Client: The target is small ribosomal subunit protein uS8: MFDPIADMLTRIRNAAAVGKTWVDVPYSKPKAAIADVLTRHGYLRSYQVTDDDKPVVRLQLSEEDQPNPITQVHRVSKPGRRVYTPAEDIPTVLRGRGMVILSTSSGIMSGAQARQQGVGGEIMCKVW

The starting binder is this nanobody: QVQLVESGGGLVQAGGSLRLSCAASESNFSSYEFGWFRQAPGPEREFVATIGKSGSDTYYRNSVKGRFTISRDNAKNTVYLQMNNMKPEDTAVYYCAAYLPLSKRLYSGTTYWGQGTQVTVSS

In silico complex, binder last:
Amino acid sequence: MFDPIADMLTRIRNAAAVGKTWVDVPYSKPKAAIADVLTRHGYLRSYQVTDDDKPVVRLQLSEEDQPNPITQVHRVSKPGRRVYTPAEDIPTVLRGRGMVILSTSSGIMSGAQARQQGVGGEIMCKVW
Amino acid sequence: QVQLVESGGGLVQAGGSLRLSCAASESNFSSYEFGWFRQAPGPEREFVATIGKSGSDTYYRNSVKGRFTISRDNAKNTVYLQMNNMKPEDTAVYYCAAYLPLSKRLYSGTTYWGQGTQVTVSS
């Protein structure tokens, strides 16, 4: 896979679009960290890295009778076209109704957290 | 597992104040991180504020910073949202959320939600 983060986001978007309640993606630290930010902000119900010889990040999107909270997820920075921002220029999504996720020197975090900590970084994705 | 019940919503004039409470029904309250989210008529639920286990790690959406304060009282198993200088755009159903990181050994986490409390700001 040329862009593993884009692959994760595509799997999430496709699962949400067809009303699936869960999806697995191959494990990596950045993917687990993105899942954590999404869960903390209500875009995922939960996440779990499986304890296998080939681990996955198991993502729970919604409960069986609940609408999926993700409307869109968009890859921003890509291999070959990285997008960085200082803290003061971190964009908002839908007047703050959505979220950006940044990779910073202090870890992967939401735009709101990064702004308040005064750190910039690479804009990984936007979600709403 | 944890059950969250919000209270304190209601009608307030622009410029006024309200205090929301979120009572948690679980004995391990101190292990949770908490947040407030809101959903206006129409589309998505939006982030308002979060508070870490210690009570000192607080983060706010930009439009409420300086007007809203999240706090927690571990002795009362309660999270609060003090909302000052309220504006019509603050009108929404406010939801309390609890985030439990399950294990550092097996990266995992779960978020639990309350049923919400209506807040209406009239001009």

Where do they meet?

Consultant: The structures and binding outcomes here all come from a predictive model, not from measurement. Numbering is sequential along each chain, with no antibody scheme. The binder's CDR3 pairs backbone to backbone with a target strand at Arg45, Tyr47 and Val49, beside a helix carrying Asp36, Thr39, Arg40 and His41. Binder framework residues cover His41 and Gly42, while CDR2 reaches another target helix at Gln113 and Gln116.

Client: Taking that as the parent sequence, what does T111S do?

Consultant: Binder Thr111, in CDR3, hydrogen-bonds to the backbone of target Thr39 and pairs its own backbone with Arg45. Predicted binding is weaker, so threonine stays. Serine keeps the pairing, but its side chain bonds to the Arg45 backbone instead of Thr39. Threonine's methyl branch may help seat the residue against the helix.

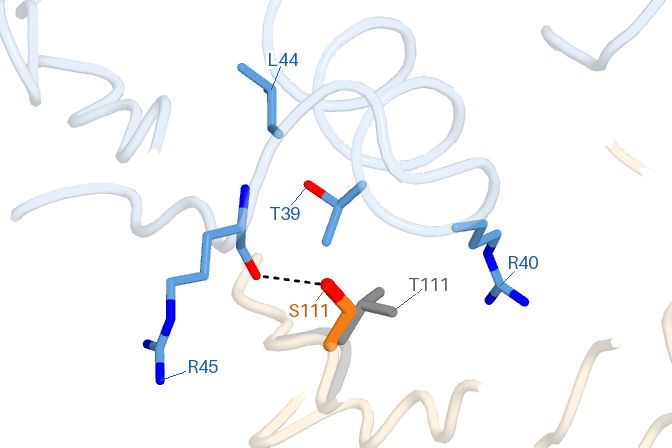
T111S near target Thr39, Arg40 and Arg45, with the old side chain gray, the new one orange and target residues blue. In every panel, a dashed line is a polar contact in that particular model; the text counts only contacts that most of the models share.

Client: What about L106F with S108T?

Consultant: In CDR3, Leu106 rests on target Asp51 and Ser108 on Gln48. This mutant is a poorer predicted binder and is set aside. Phenylalanine still meets Asp51, while threonine only grazes Tyr47 and Gln48. That looser contact could be the cost, though the mutations are not separated here.

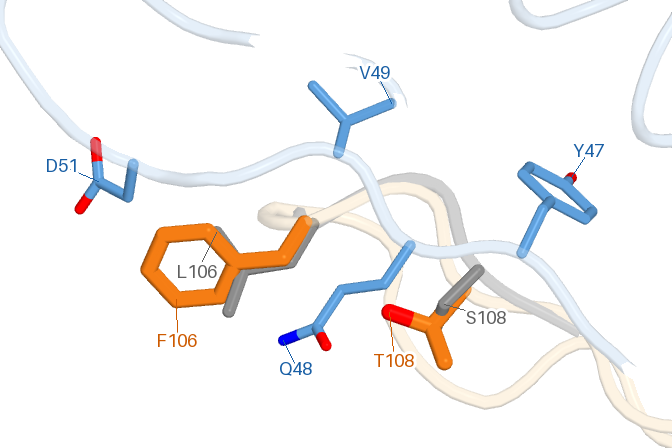
L106F and S108T with target Tyr47, Gln48, Val49 and Asp51.

Client: And Y99Q with G109W?

Consultant: Tyr99, in CDR3, hydrogen-bonds to target Asp36 and lies against Thr39 and Arg40. Binder Gly109 pairs with the backbone of Tyr47. The result is a large predicted loss, and neither mutation is kept. The model cannot place the binder reliably. Losing the tyrosine ring, adding tryptophan's bulk, or both might be responsible.

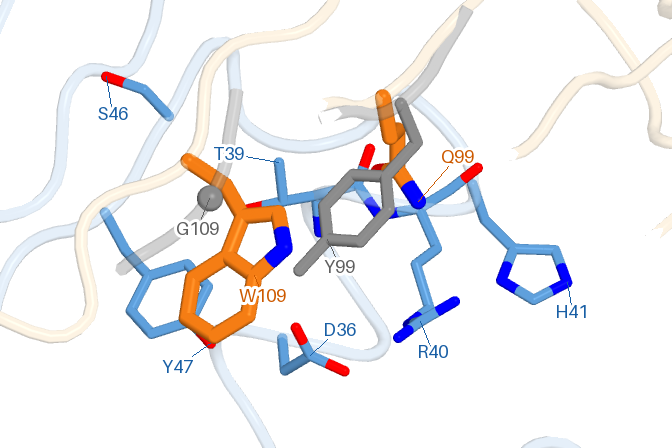
Y99Q and G109W laid onto the parent's pose, near target Asp36, Thr39, Arg40 and Tyr47.

Client: How does L106Y compare?

Consultant: Leu106 touches target Asp51, and replacing it leaves predicted binding about the same. Tyrosine makes that contact too, suggesting that a ring fits here but adds little. The parent sequence keeps leucine.

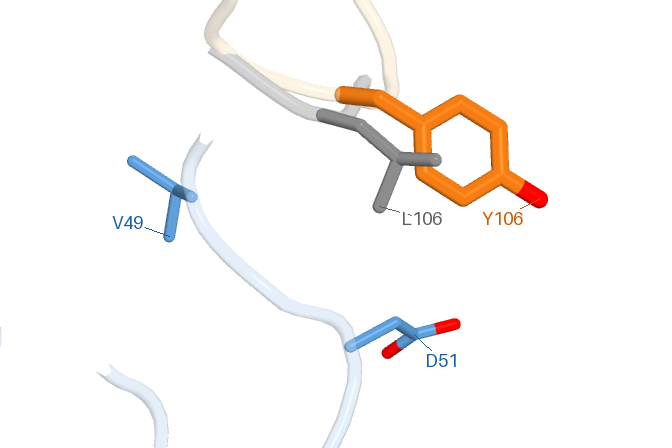
L106Y beside target Val49 and Asp51.

Client: What happens with T111I?

Consultant: Thr111 has its hydrogen bonds to the backbones of target Thr39 and Arg45. Predicted binding is stronger, and this mutant becomes the parent sequence. Isoleucine gives up the Thr39 bond, keeps the Arg45 pairing and nestles against Thr39, Arg40 and Arg45. Arginine has a long hydrocarbon stem, so nonpolar packing here plausibly outweighs the lost bond.

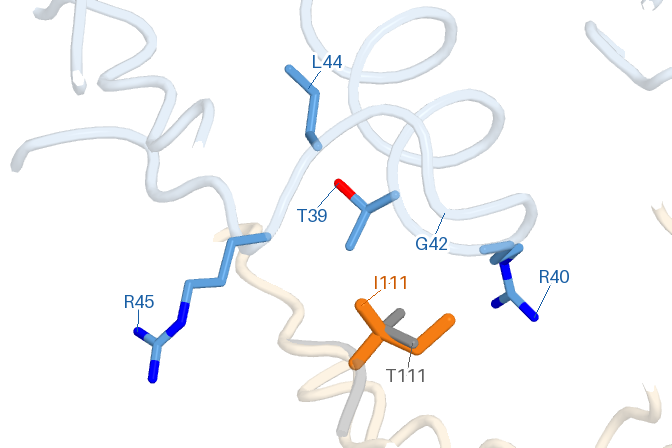
T111I among target Thr39, Arg40, Gly42, Leu44 and Arg45.

Client: And P101R?

Consultant: Pro101, in CDR3, has no consistent contact with the target. The mutant is far less likely to bind, by the model, so proline stays. No dependable pose emerges, and contacts do not explain the loss. Proline may hold the loop in shape, or arginine may be repelled by target Arg40.

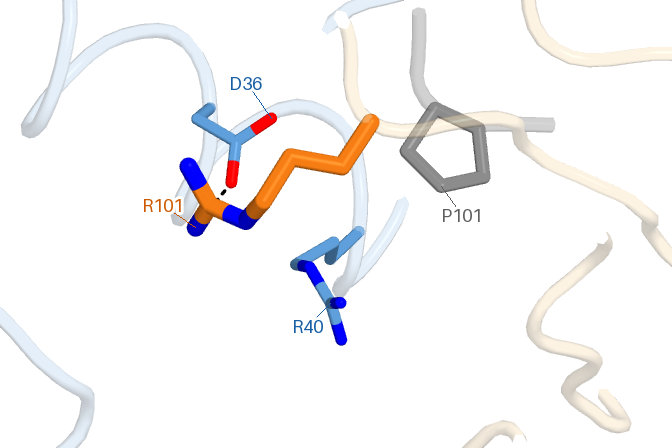
P101R with target Asp36 and Arg40.

Client: What of T110N together with I111L?

Consultant: Binder Thr110 sits on target Ser46, and Ile111 against Thr39, Arg40 and Arg45. The pair gives a predicted loss and is dropped. Asparagine still touches Ser46. Leucine keeps the Thr39 contact and backbone pairing, but no longer packs against either arginine. Branching close to the backbone, as in isoleucine and threonine, may suit position 111, although T110N could also contribute.

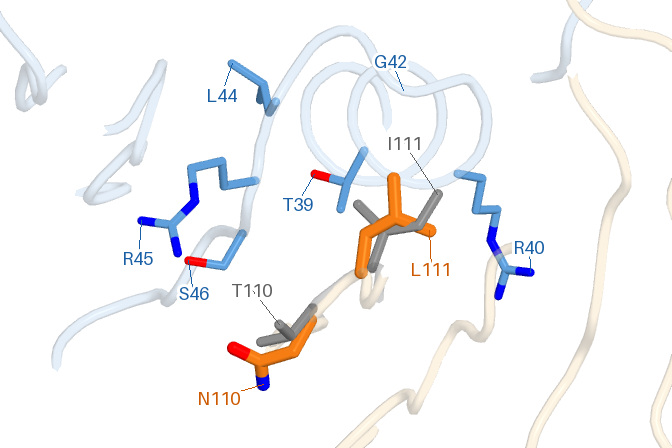
T110N and I111L near target Thr39, Arg40, Arg45 and Ser46.

Client: How does Y59D fare?

Consultant: Tyr59, in CDR2, lies across target Gln113 and Gln116 and hydrogen-bonds to Gln117. Predicted binding is much weaker, so tyrosine remains. Aspartate touches Ala112 and Gln113 but loses Gln116 and Gln117. A short, charged side chain probably covers this helix poorly and is costly to strip of water.

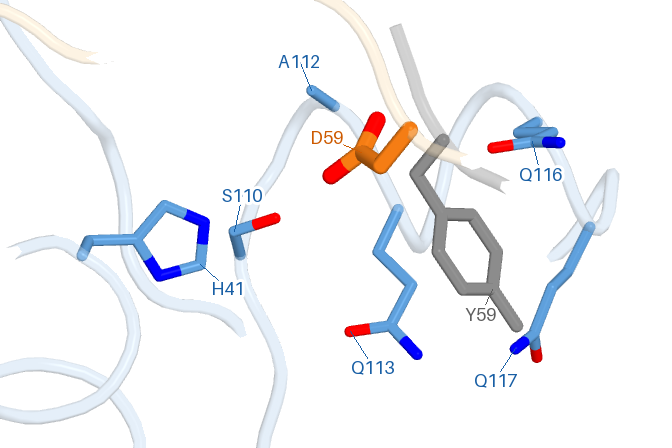
Y59D with target His41, Ala112, Gln113, Gln116 and Gln117.

Client: And Y99E?

Consultant: Tyr99 bonds to target Asp36 and leans on Thr39 and Arg40. This is a far poorer predicted binder, with no reliable pose, and it is discarded. Glutamate could in principle pair with Arg40, but it lacks the ring and may be repelled by Asp36.

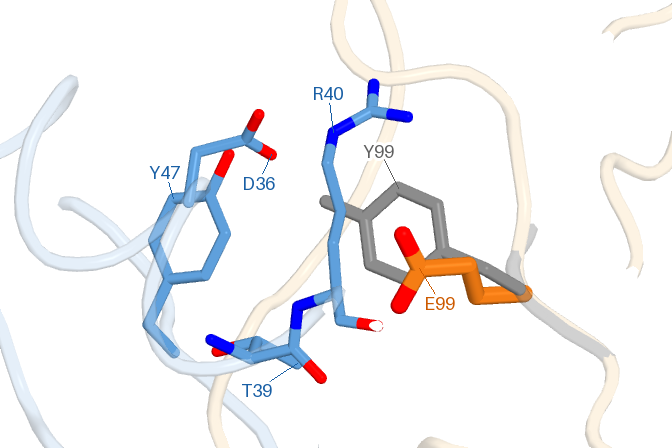
Y99E laid onto the parent's pose, with target Asp36, Thr39, Arg40 and Tyr47.

Client: What do E33R and Y99F do together?

Consultant: Glu33, in CDR1, forms a salt bridge with target Arg40, which Tyr99 also touches while bonding to Asp36. A large predicted loss follows, and the parent sequence stands. The binder's placement becomes uncertain. Reversing the charge would set two arginines together, and phenylalanine lacks the bonding hydroxyl, so either could matter.

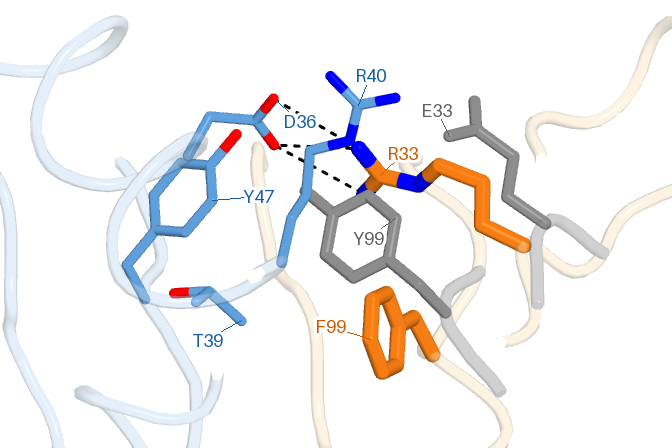
E33R and Y99F near target Asp36, Thr39, Arg40 and Tyr47.

Client: What about G55A?

Consultant: Gly55, in CDR2, makes no lasting target contact. Predicted binding is essentially unchanged, and glycine is retained. Alanine makes none either, so its methyl group presumably lies too far away to matter.

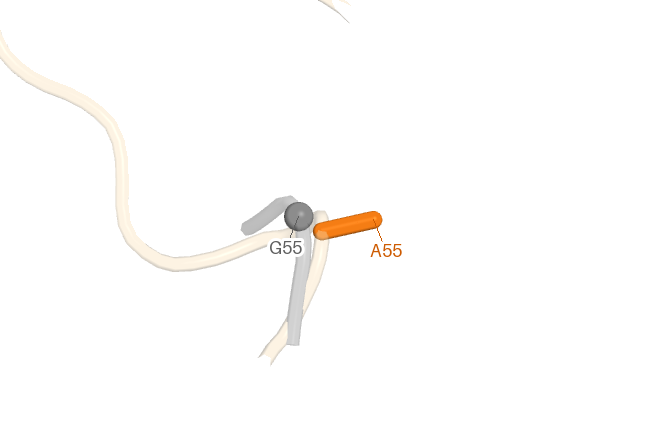
G55A, with no target residue close enough to be drawn.

Client: And E33L with P101G?

Consultant: Glu33 pairs with target Arg40, whereas Pro101 has no regular partner on the target. By the model, this mutant is much less likely to bind, and it is not kept. It has no trustworthy pose. Leucine cannot form the salt bridge and glycine may loosen CDR3, but their effects cannot be told apart.

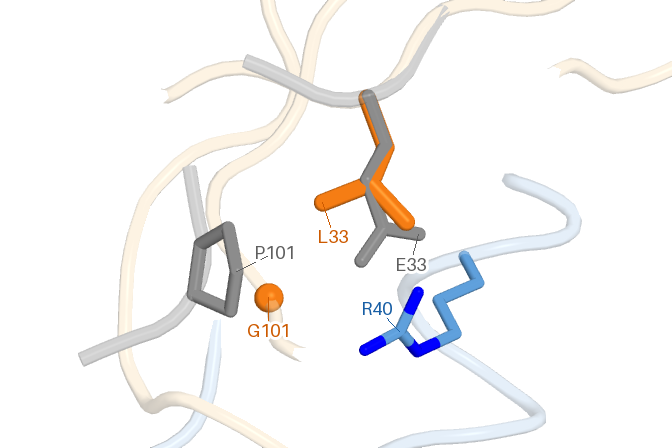
E33L and P101G laid onto the parent's pose, beside target Arg40.

Client: What does S108Q do?

Consultant: Ser108 rests against target Gln48. There is no clear predicted gain or loss, so serine stays. Glutamine touches the same residue, and its extra length apparently finds nothing more to hold.

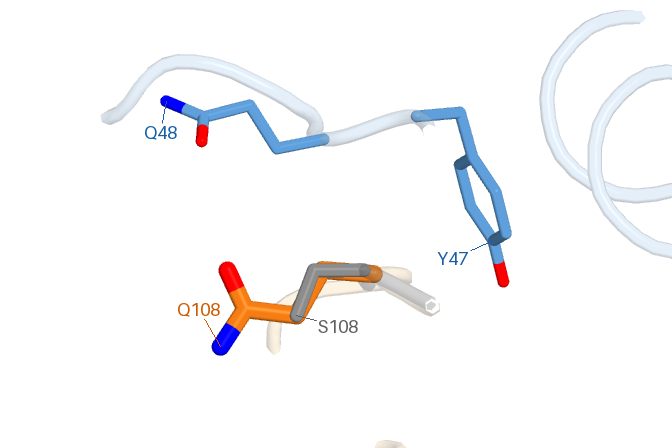
S108Q beside target Tyr47 and Gln48.

Client: And Y99F alone?

Consultant: Tyr99 offers its ring to target Thr39 and Arg40 and its hydroxyl to Asp36. Predicted binding is far weaker, and tyrosine stays. The model finds no convincing placement. Since only the hydroxyl is removed, its hydrogen bonding seems important. The earlier loss with E33R therefore says little about Glu33 itself.

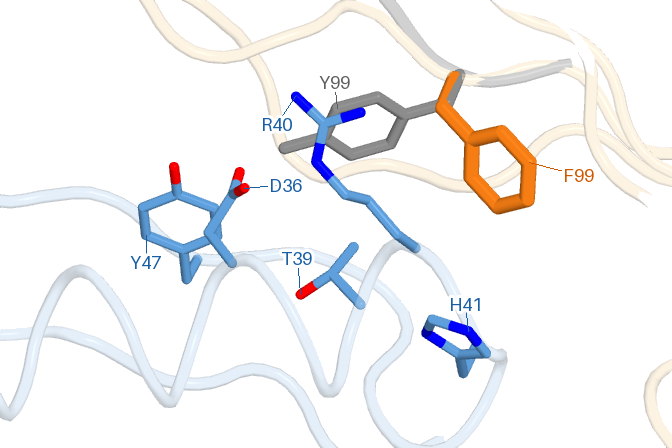
Y99F laid onto the parent's pose, near target Asp36, Thr39 and Arg40.

Client: How about Y107A with T110Q?

Consultant: In the parent sequence, Tyr107 of CDR3 touches target Ala32 and Val49 and pairs with the Val49 backbone. Thr110 sits on target Ser46. The mutant is a better predicted binder, and both mutations are carried forward alongside T111I. Alanine keeps the backbone bond without the ring's packing, and glutamine still meets Ser46. The ring seems dispensable, but these contacts do not explain the gain, and neither mutation can be credited alone.

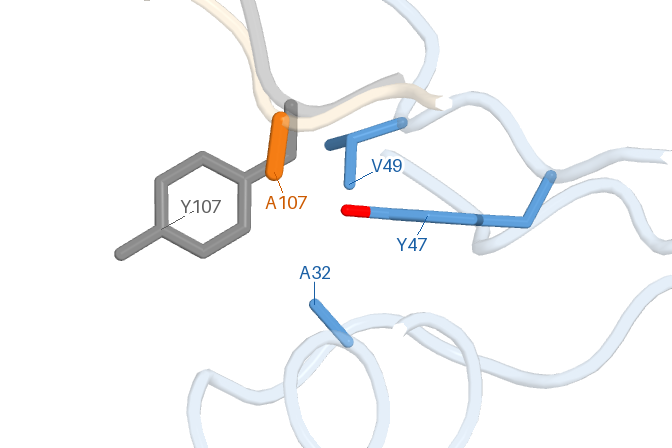
Y107A with target Ala32, Tyr47 and Val49.

Client: What happens with Y99V?

Consultant: Tyr99 still engages target Asp36, Thr39 and Arg40. The predicted loss is large, so the mutation is left out. Valine reaches only Arg40, and binder Ile111 loses its own contact with that residue. Valine probably lacks both the reach and the polar tip that suit this position.

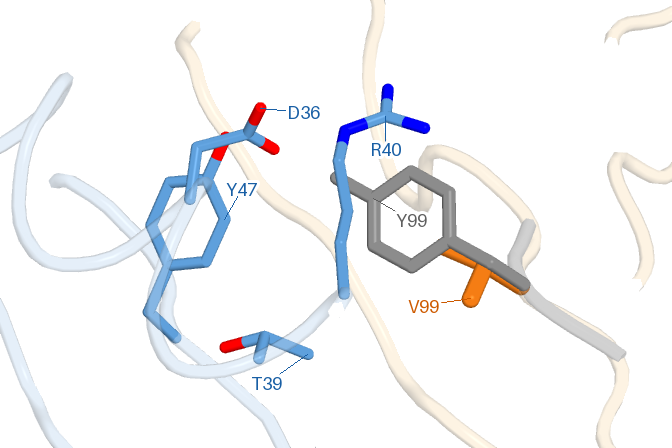
Y99V near target Asp36, Thr39, Arg40 and Tyr47.

Client: And G109L?

Consultant: Gly109 holds target Tyr47 through a backbone hydrogen bond alone. The mutant is more likely to bind, by the model, and becomes the parent sequence. Leucine keeps that bond and presses against Thr39, Arg40 and Tyr47, probably filling space between helix and strand.

Other contacts shift too. Binder Phe37 gains target Gly42, and Tyr59 now touches and hydrogen-bonds to His41 while releasing Gln117. Binder Glu46 stops packing against Arg97, and Tyr99 loses its bond to Asp36.

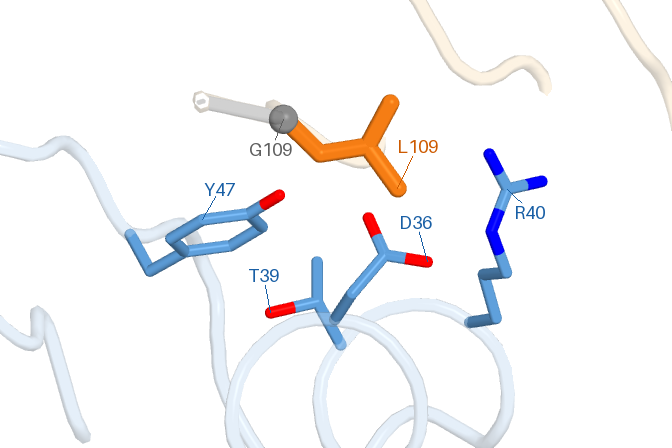
G109L among target Asp36, Thr39, Arg40 and Tyr47.

Client: Which design is best overall?

Consultant: The one carrying Y107A, G109L, T110Q and T111I. Its predicted binding is far stronger than the starting design's, and its interface is modelled with confidence. Its sequence is: QVQLVESGGGLVQAGGSLRLSCAASESNFSSYEFGWFRQAPGPEREFVATIGKSGSDTYYRNSVKGRFTISRDNAKNTVYLQMNNMKPEDTAVYYCAAYLPLSKRLASLQIYWGQGTQVTVSS

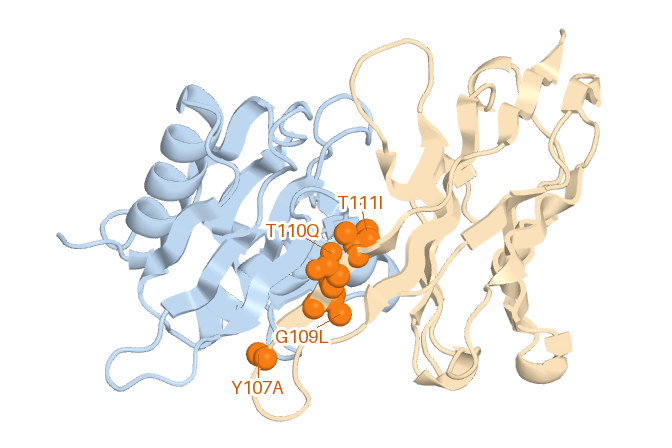
The whole final complex, with the target pale blue, the binder pale orange and side chains that differ from the start as orange spheres.

Client: So what does this target want from a binder?

Consultant: The predictions favor a CDR3 whose backbone at positions 107, 109 and 111 pairs with target Val49, Tyr47 and Arg45, with aliphatic side chains where that strand meets the helix. Leu109 and Ile111 each bring a predicted gain alone. Alanine suffices at 107, at least alongside Gln110, while larger residues at 106 and 108 offer no advantage.

They also favor tyrosine at 99 and 59. In the final model, Tyr99 lies against target Arg40 and hydrogen-bonds to its backbone, so a ring with a hydroxyl seems to matter more than the particular bond to Asp36. Tyr59 joins binder Phe37 and Phe47 around target His41, and Glu33 keeps its salt bridge to Arg40, though no mutant isolates its value.

The predictions argue against replacing Tyr99, even with phenylalanine, and against aspartate at 59 or serine at 111. They also favor keeping Pro101, even though it makes no steady contact with the target.